# Substitutions in a nanobody against a cold-shock domain protein

The starting design was a 126-residue nanobody modelled against the β-strands and adjoining loops of a cold-shock domain (CSD) protein from Actinomycetes. All structures and binding outcomes here were computed, and none was checked by experiment.

Target sequence: MSERCEGIVQYFDRGKGYGFVVPIGQHDAIYVRREDIEGETRTLSEGQQVSFVIELGRGRFEARAVRP

Starting design: QVQLVESGGALVQPGGSLRLSCAASGFTFRYNDMRWYRQAPGKEREWVAAIMSPLGITTYEDSVKGRFTISRDDARNTVYLQMNSLKPEDTAVYYCAAHRLFLDLETKEPVREDHWGQGTQVTVSS

Modelled complex:
């Protein structure tokens, strides 16, 4: 079970349903899909503080269980 | 020129140990997630272990968990796989791979970069 990380939304494309979040203290972003964002709207805004777990997805590490 | 060069593959008896190394050059090693895959005769290549660049988060395929350890040395551009308690079913060609996913700032599209080594043979037999 991965521990929950805190991070900042770098980018989110509401039309295409993906984005990137940067874990606190890191320089590279982690990919996030709309379906892995919790909440009714499943959207994020640039600069928003979020928490998430990091898991190995198909072909890459991804942010999962993203909480606004 | 991108290179991933695996070494350390050998013939070993069941219960034995091996340490694989993968030396990287020609790309920015510290930005890449590093992985080991393996391909046994007659089977498709399967993922074995991965280590994420920024946080050092590791994850393992269930059959090797507790027996194999992935690590990296960013100063030497090298990733390792320590394999303990080897079993005949671990026999395979082991491949090192580098993976990066990032945002293209102009197009706002995800960009994937992947690099593969040529493999090193591990054989576990009596």
């Amino acid at each position: 079970m991965s521990e929950r990380c805190e991070g900042i939304v770098q980018y989110f494309d509401r039309g295409k349903g993906y984005g990137f979040v940067v874990p606190i203290g890191q320089h590279d972003a982690i990919y996030v899909r709309r379906e892995d964002i919790e909440g009714e709207t499943r959207t994020l805004s640039e600069g928003q503080q979020v928490s998430f777990v990091i898991e190995l997805g198909r072909g890459r590490f991804e942010a999962r269980a993203v909480r606004p | 020129q991108v290179q991933l060069v695996e070494s350390g593959g050998a013939l070993v008896q069941p219960g034995g140990s091996l340490r694989l190394s993968c030396a990287a050059s020609g790309f920015t090693f510290r930005y890449n997630d590093m992985r080991w895959y393996r391909q046994a005769p007659g089977k498709e290549r399967e993922w074995v272990a991965a280590i994420m660049s920024p946080l050092g988060i590791t994850t393992y395929e269930d059959s090797v968990k507790g027996r194999f350890t992935i690590s990296r040395d960013d100063a030497r551009n090298t990733v390792y796989l320590q394999m303990n308690s080897l079993k005949p079913e671990d026999t395979a060609v082991y491949y090192c791979a580098a993976h990066r996913l990032f945002l293209d700032l102009e197009t706002k599209e995800p960009v994937r970069e992947d690099h593969w080594g040529q493999g090193t043979q591990v054989t576990v037999s009596s």

Numbering runs sequentially along each chain and follows no antibody scheme. The binder's CDR3 loop lay across target Tyr11, Tyr18, Phe20 and Tyr31, near the positively charged Lys16 and Arg60. CDR2, helped by CDR1 and framework Trp47, covered a hydrophobic patch formed by target Ile30, Ile54, Leu56 and Phe61. Each step was made on, and compared with, the best design so far, called the parent sequence.

## Pro110 to Asn

Binder Pro110, in CDR3, rested against target Tyr18 and Phe20. Weaker binding was computed for its substitution by Asn. The variant could not be placed reliably on the target, perhaps because a polar amide replaced a rigid ring suited to aromatic neighbors.

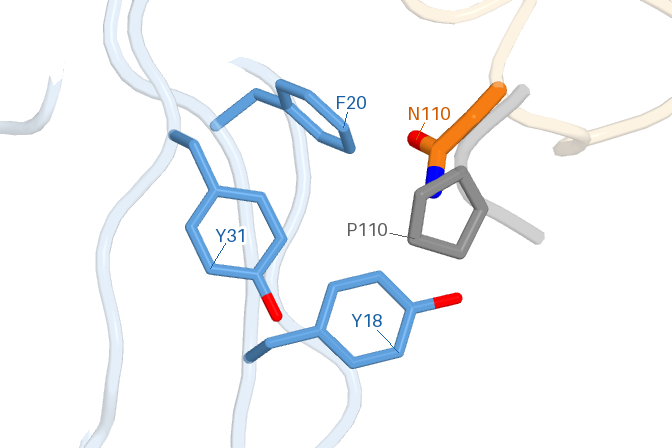
Binder Pro110 to Asn beside target Tyr18, Phe20 and Tyr31, with the old side chain gray, the new one orange and target residues blue. Only one of the repeated predictions is pictured each time, with dashes for its possible hydrogen bonds; the text goes by what most predictions agree on, which may be fewer bonds.

## Glu109 to Tyr

Glu109 in CDR3 formed a salt bridge with target Lys16. Tyr made for a worse predicted binder. No dependable pose emerged, though a bulky ring may suit this position less than a flexible, charged side chain.

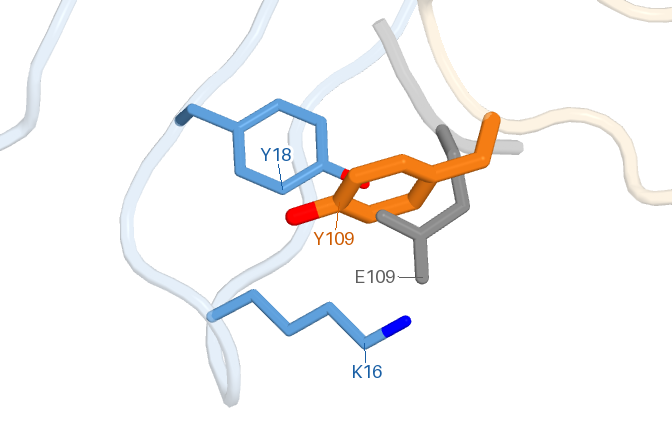
Binder Glu109 to Tyr, laid onto the parent pose, with target Lys16 and Tyr18.

## Leu103 to Val

Leu103 in CDR3 lay against target Tyr11 and Phe20. When it became Val, predicted binding went down. The new contacts were uncertain, but the shorter valine plausibly could not reach both rings.

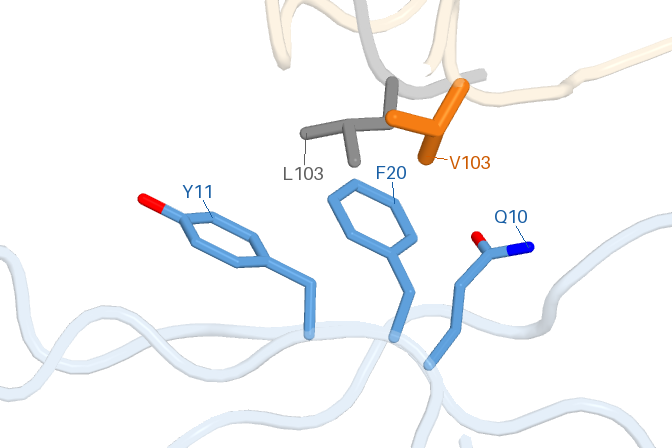
Binder Leu103 to Val with target Gln10, Tyr11 and Phe20.

## Asp33 to Asn

Asp33 in CDR1 touched target Phe61. Substitution by Asn was predicted to be unfavorable for binding, and left the pose in doubt. Since the two side chains are nearly the same size, the negative charge may have mattered near target Arg60.

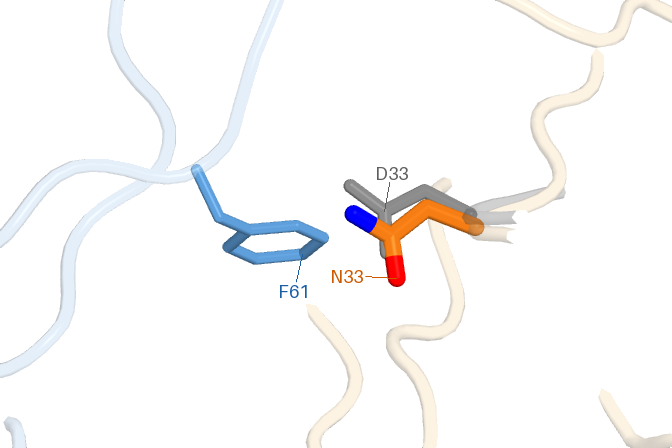
Binder Asp33 to Asn, laid onto the parent pose, with target Phe61.

## Pro110 to Phe

Binder Pro110, in contact with target Tyr18 and Phe20, was next replaced by Phe. This was modelled as an affinity-reducing change, with no trustworthy pose. The poor showing of both a polar and an aromatic replacement suggested that proline's compact shape or backbone restraint was important.

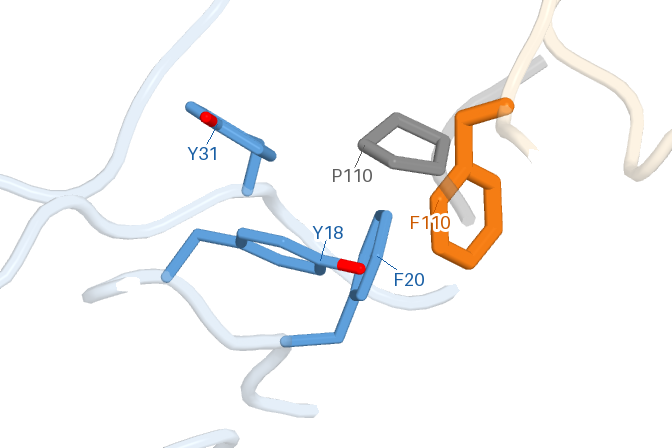
Binder Pro110 to Phe, laid onto the parent pose, with target Tyr18, Phe20 and Tyr31.

## Tyr31 to Lys and Leu101 to Ile

This step changed binder Tyr31, which met target His27 from CDR1, to Lys, and binder Leu101, which met target Tyr31 and Arg60 from CDR3, to Ile. Tighter binding was computed for the pair, and both entered the parent sequence.

Binder Lys31 only grazed target Asp28, while Ile101 kept leucine's partners. Binder Asp33 gained a hydrogen bond to the backbone of target Phe61, and binder Arg35 and Ala50 reached target Leu56, although Arg35 lost its bond to the backbone of target Gly59. Neither substitution could be credited alone.

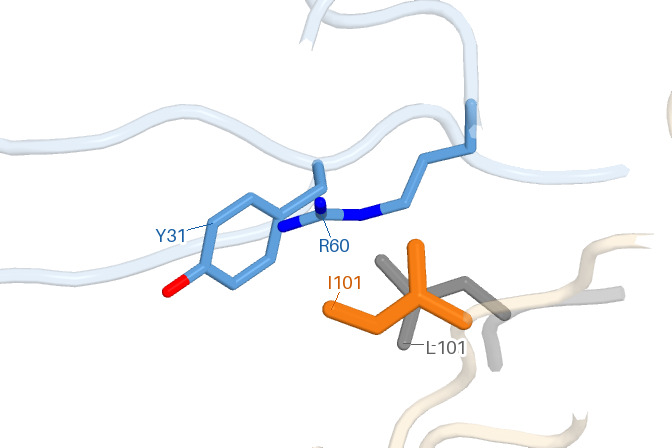
Binder Leu101 to Ile with target Tyr31 and Arg60.

## Arg112 to Glu

Arg112 in CDR3 held its positive charge close to target Arg60. Glu made for a better predicted binder and was carried forward. Glu112 formed a salt bridge with Arg60, so the gain probably came from turning repulsion into attraction. Among other shifts, binder Arg35 and His99 hydrogen-bonded to the backbone of target Gly59, while binder Asp33 lost its bond to target Phe61.

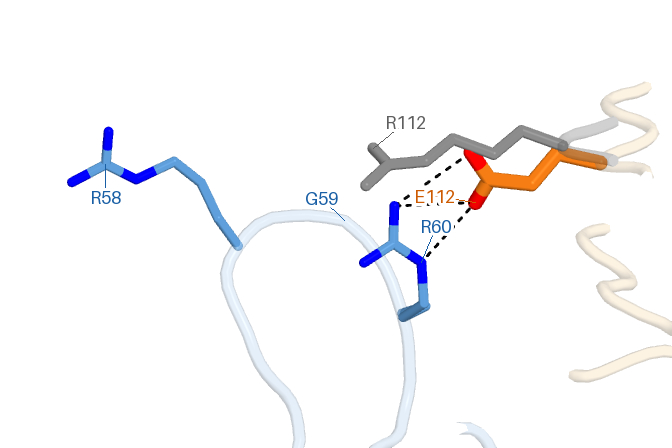
Binder Arg112 to Glu with target Arg58, Gly59 and Arg60.

## Ile101 to Glu

Binder Ile101 now nestled against target Phe20, Tyr31 and Arg60. With Glu in its place, predicted binding fell sharply. The complex could not be modelled with confidence. Stripping water from a carboxylate beside aromatic rings probably cost more than attraction to Arg60 could repay.

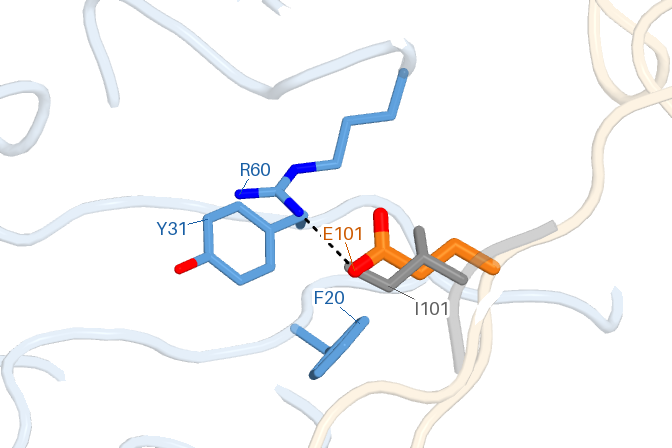
Binder Ile101 to Glu with target Phe20, Tyr31 and Arg60.

## Arg35 to Thr

Arg35 in CDR1 hydrogen-bonded to the backbone of target Gly59. Thr was favorable for predicted binding and joined the parent sequence. It kept that bond, and among several nearby changes binder Asp33 regained its bond to target Phe61 and binder Ala50 met target Leu56. A small, neutral hydrogen-bonding group may have let the surfaces fit more closely.

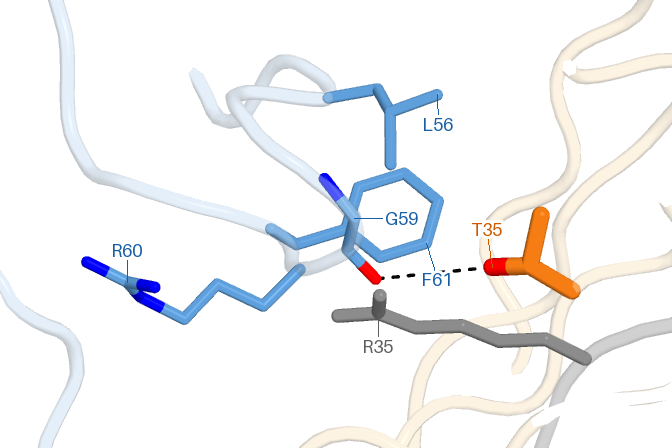
Binder Arg35 to Thr with target Leu56, Gly59, Arg60 and Phe61.

## Lys108 to Trp and Glu109 to Ile

In CDR3, Lys108 leaned on target Tyr11 and made a backbone hydrogen bond to target Tyr18, while Glu109 paired with target Lys16. Changing them to Trp and Ile, respectively, reduced the modelled affinity. Trp108 preserved lysine's contacts, but Ile109 only brushed Lys16 and Tyr18. This stretch may prefer charged side chains to hydrophobic ones, although the two effects were not separated.

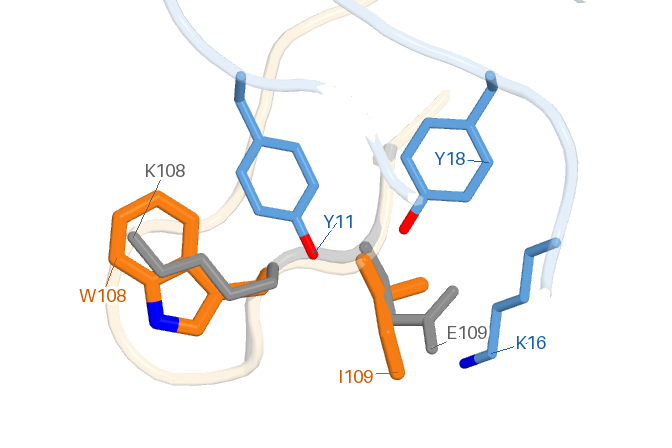
Binder Lys108 to Trp and Glu109 to Ile with target Tyr11, Lys16 and Tyr18.

## Ile101 to Tyr

Binder Ile101, seated against target Phe20, Tyr31 and Arg60, was changed to Tyr. Much weaker binding was computed. Tyr101 no longer touched Phe20, binder Asp33 lost its bond to target Phe61, and binder His99 parted from target Arg60. The ring was probably too large for the space.

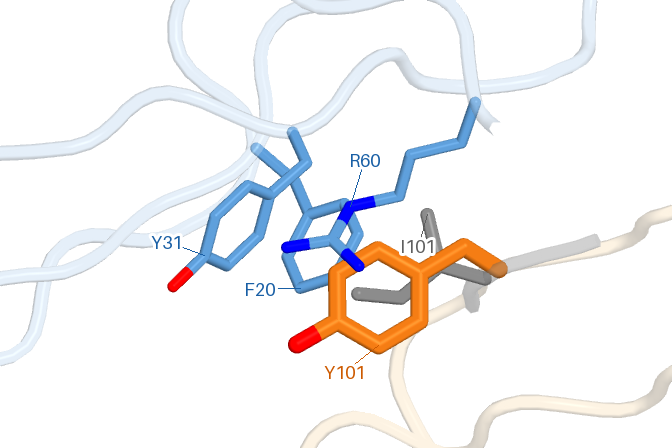
Binder Ile101 to Tyr with target Phe20, Tyr31 and Arg60.

## Thr35 to Ala

Binder Thr35 supplied a hydrogen bond to the backbone of target Gly59. Ala made for a worse binder in the prediction. It had no lasting contact with the target, and a new salt bridge from binder Glu112 to target Arg58 apparently did not make up for the missing hydroxyl.

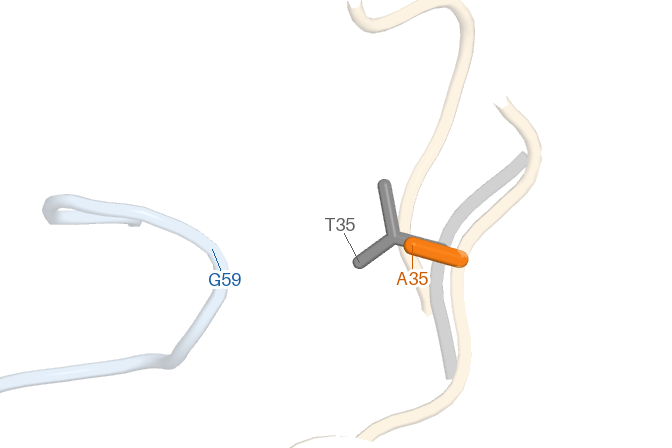
Binder Thr35 to Ala with target Gly59.

## Ile101 to Gln

Gln replaced binder Ile101 at its contact with target Phe20, Tyr31 and Arg60. Predicted binding dropped steeply. Gln101 touched the same residues, so the contacts alone did not explain the loss. Together with Glu and Tyr, it suggested a site suited to a nonpolar, aliphatic side chain.

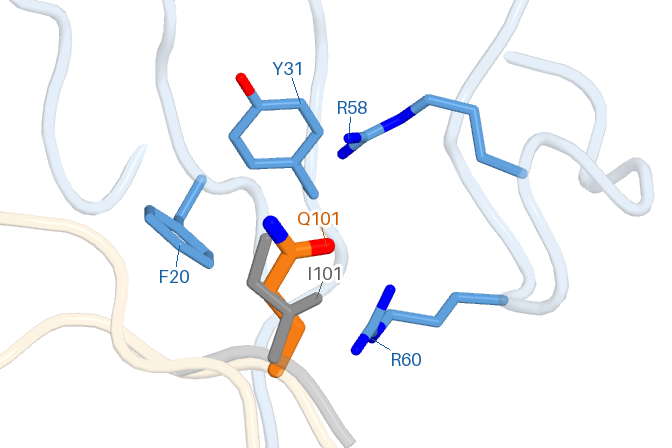
Binder Ile101 to Gln with target Phe20, Tyr31, Arg58 and Arg60.

## Ile57 to Trp

Ile57 in CDR2 sat against target Ile54. Trp was roughly neutral for predicted binding and was not kept. It exchanged Ile54 for target Met1, Ser2 and Phe61, perhaps an even trade because contacts with a chain's often mobile end tend to be worth little.

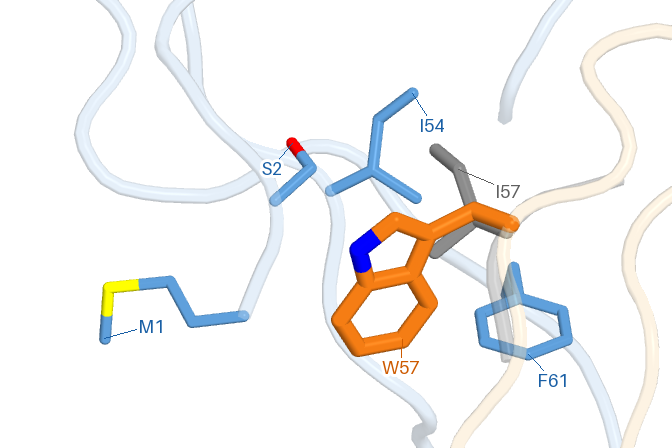
Binder Ile57 to Trp with target Met1, Ser2, Ile54 and Phe61.

## Pro54 to Gln

Pro54 in CDR2 made only glancing contact with target Gln26. Gln was computed to be an affinity-enhancing change and was retained. It settled against Gln26 and hydrogen-bonded to the backbone of target Asp28, while binder Leu55 reached target Pro23 and binder Ile57 reached target Phe61. The amide's reach and hydrogen bonding, both lacking in proline, likely helped.

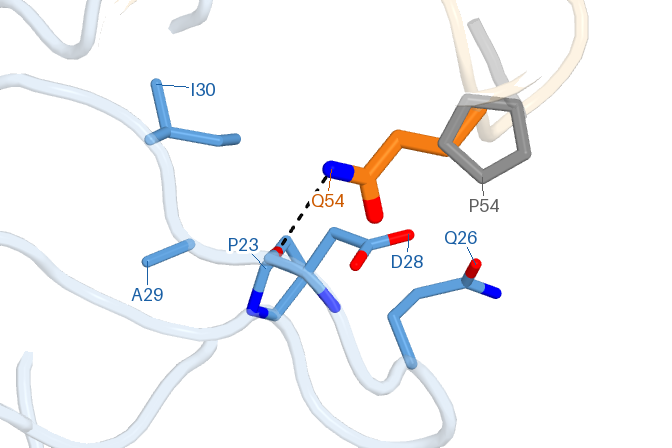
Binder Pro54 to Gln with target Pro23, Gln26, Asp28, Ala29 and Ile30.

## Ala50 to Met

Ala50 in CDR2 touched target Leu56 and Phe61. Weaker binding was computed for Met. It added contact with target Gly59, but binder Thr35 lost its bond to that residue and binder Thr59 lost touch with target Leu56. The longer side chain probably crowded its neighbors.

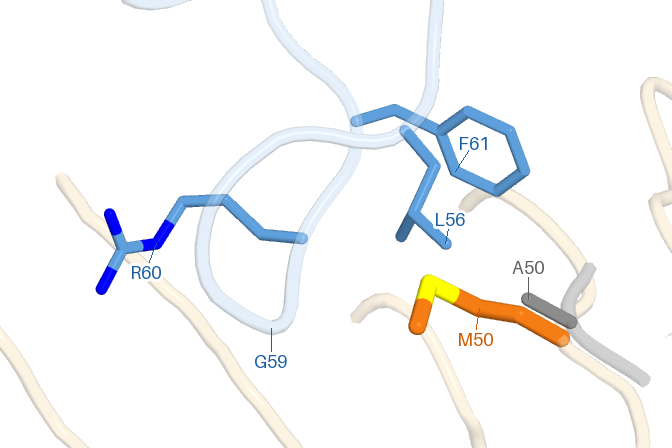
Binder Ala50 to Met with target Leu56, Gly59, Arg60 and Phe61.

## Thr58 to Ser

Thr58 in CDR2 had no persistent contact with the target. Ser made for an essentially unchanged predicted binder, and the parent sequence stood. Ser58 found no partner either, so the missing methyl group presumably mattered little.

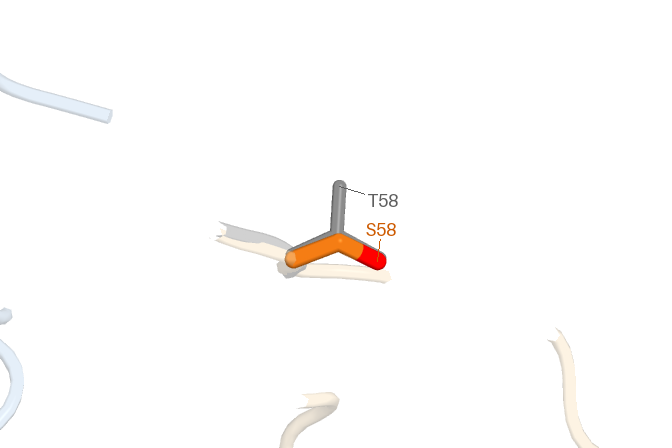
Binder Thr58 to Ser, with no target residue near enough to draw.

## Glu109 to Arg

Binder Glu109, still salt-bridged to target Lys16, was changed to Arg. Predicted binding stayed about the same, and Glu was kept. Arg109 lay against Lys16 despite their like charges. The salt bridge therefore seemed dispensable, with a flexible side chain of either charge acceptable.

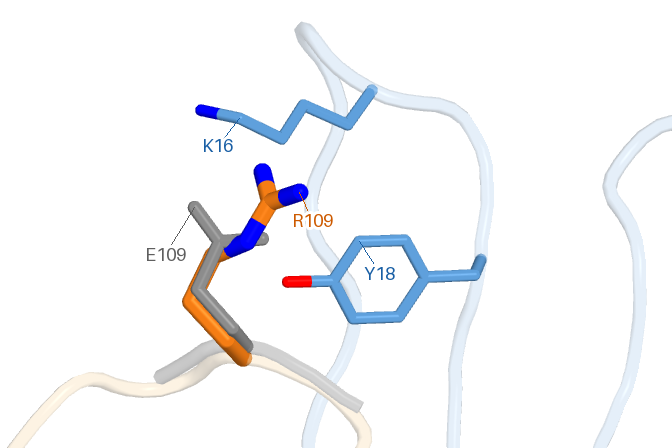
Binder Glu109 to Arg with target Lys16 and Tyr18.

## The final design and what the target favors

The best design carried Tyr31 to Lys, Arg35 to Thr, Pro54 to Gln, Leu101 to Ile and Arg112 to Glu. Its predicted binding was far better than that of the start, and its interface was modelled with confidence.

Final design: QVQLVESGGALVQPGGSLRLSCAASGFTFRKNDMTWYRQAPGKEREWVAAIMSQLGITTYEDSVKGRFTISRDDARNTVYLQMNSLKPEDTAVYYCAAHRIFLDLETKEPVEEDHWGQGTQVTVSS

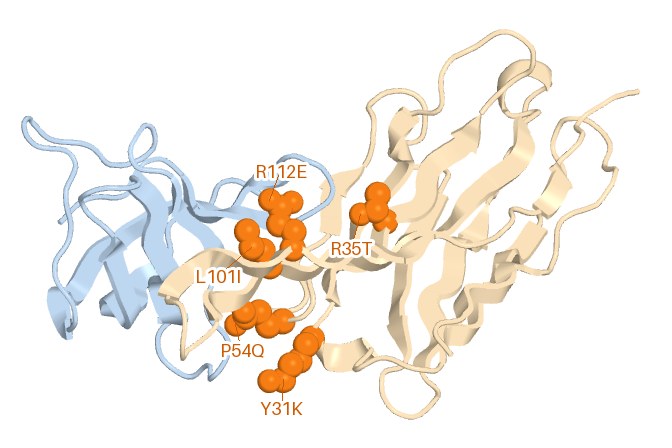
The whole final complex, with the target pale blue, the binder pale orange and side chains that differ from the start as orange spheres.

The predictions favored closely fitting nonpolar side chains on the target's aromatic face: an aliphatic residue at binder position 101, leucine at 103 and proline at 110. On the patch around target Leu56 and Phe61, binder Trp47, Ala50, Met52, Ile57 and Thr59 supplied the packing, with position 50 better left small.

Around these patches, the predictions favored a negative charge at binder position 112 opposite target Arg60, and hydrogen bonds to the target backbone from binder Asp33, Thr35 and Gln54. Binder Arg30 and Lys31 also formed salt bridges with target Asp28 in the final model, though neither was tested alone. The substitutions to avoid were, above all, polar or bulky residues at binder position 101, followed by extra bulk at 50, a shorter chain at 103, aromatic or possibly other hydrophobic residues at 109, and loss of the charge at 33, the hydrogen bond at 35 or the proline at 110.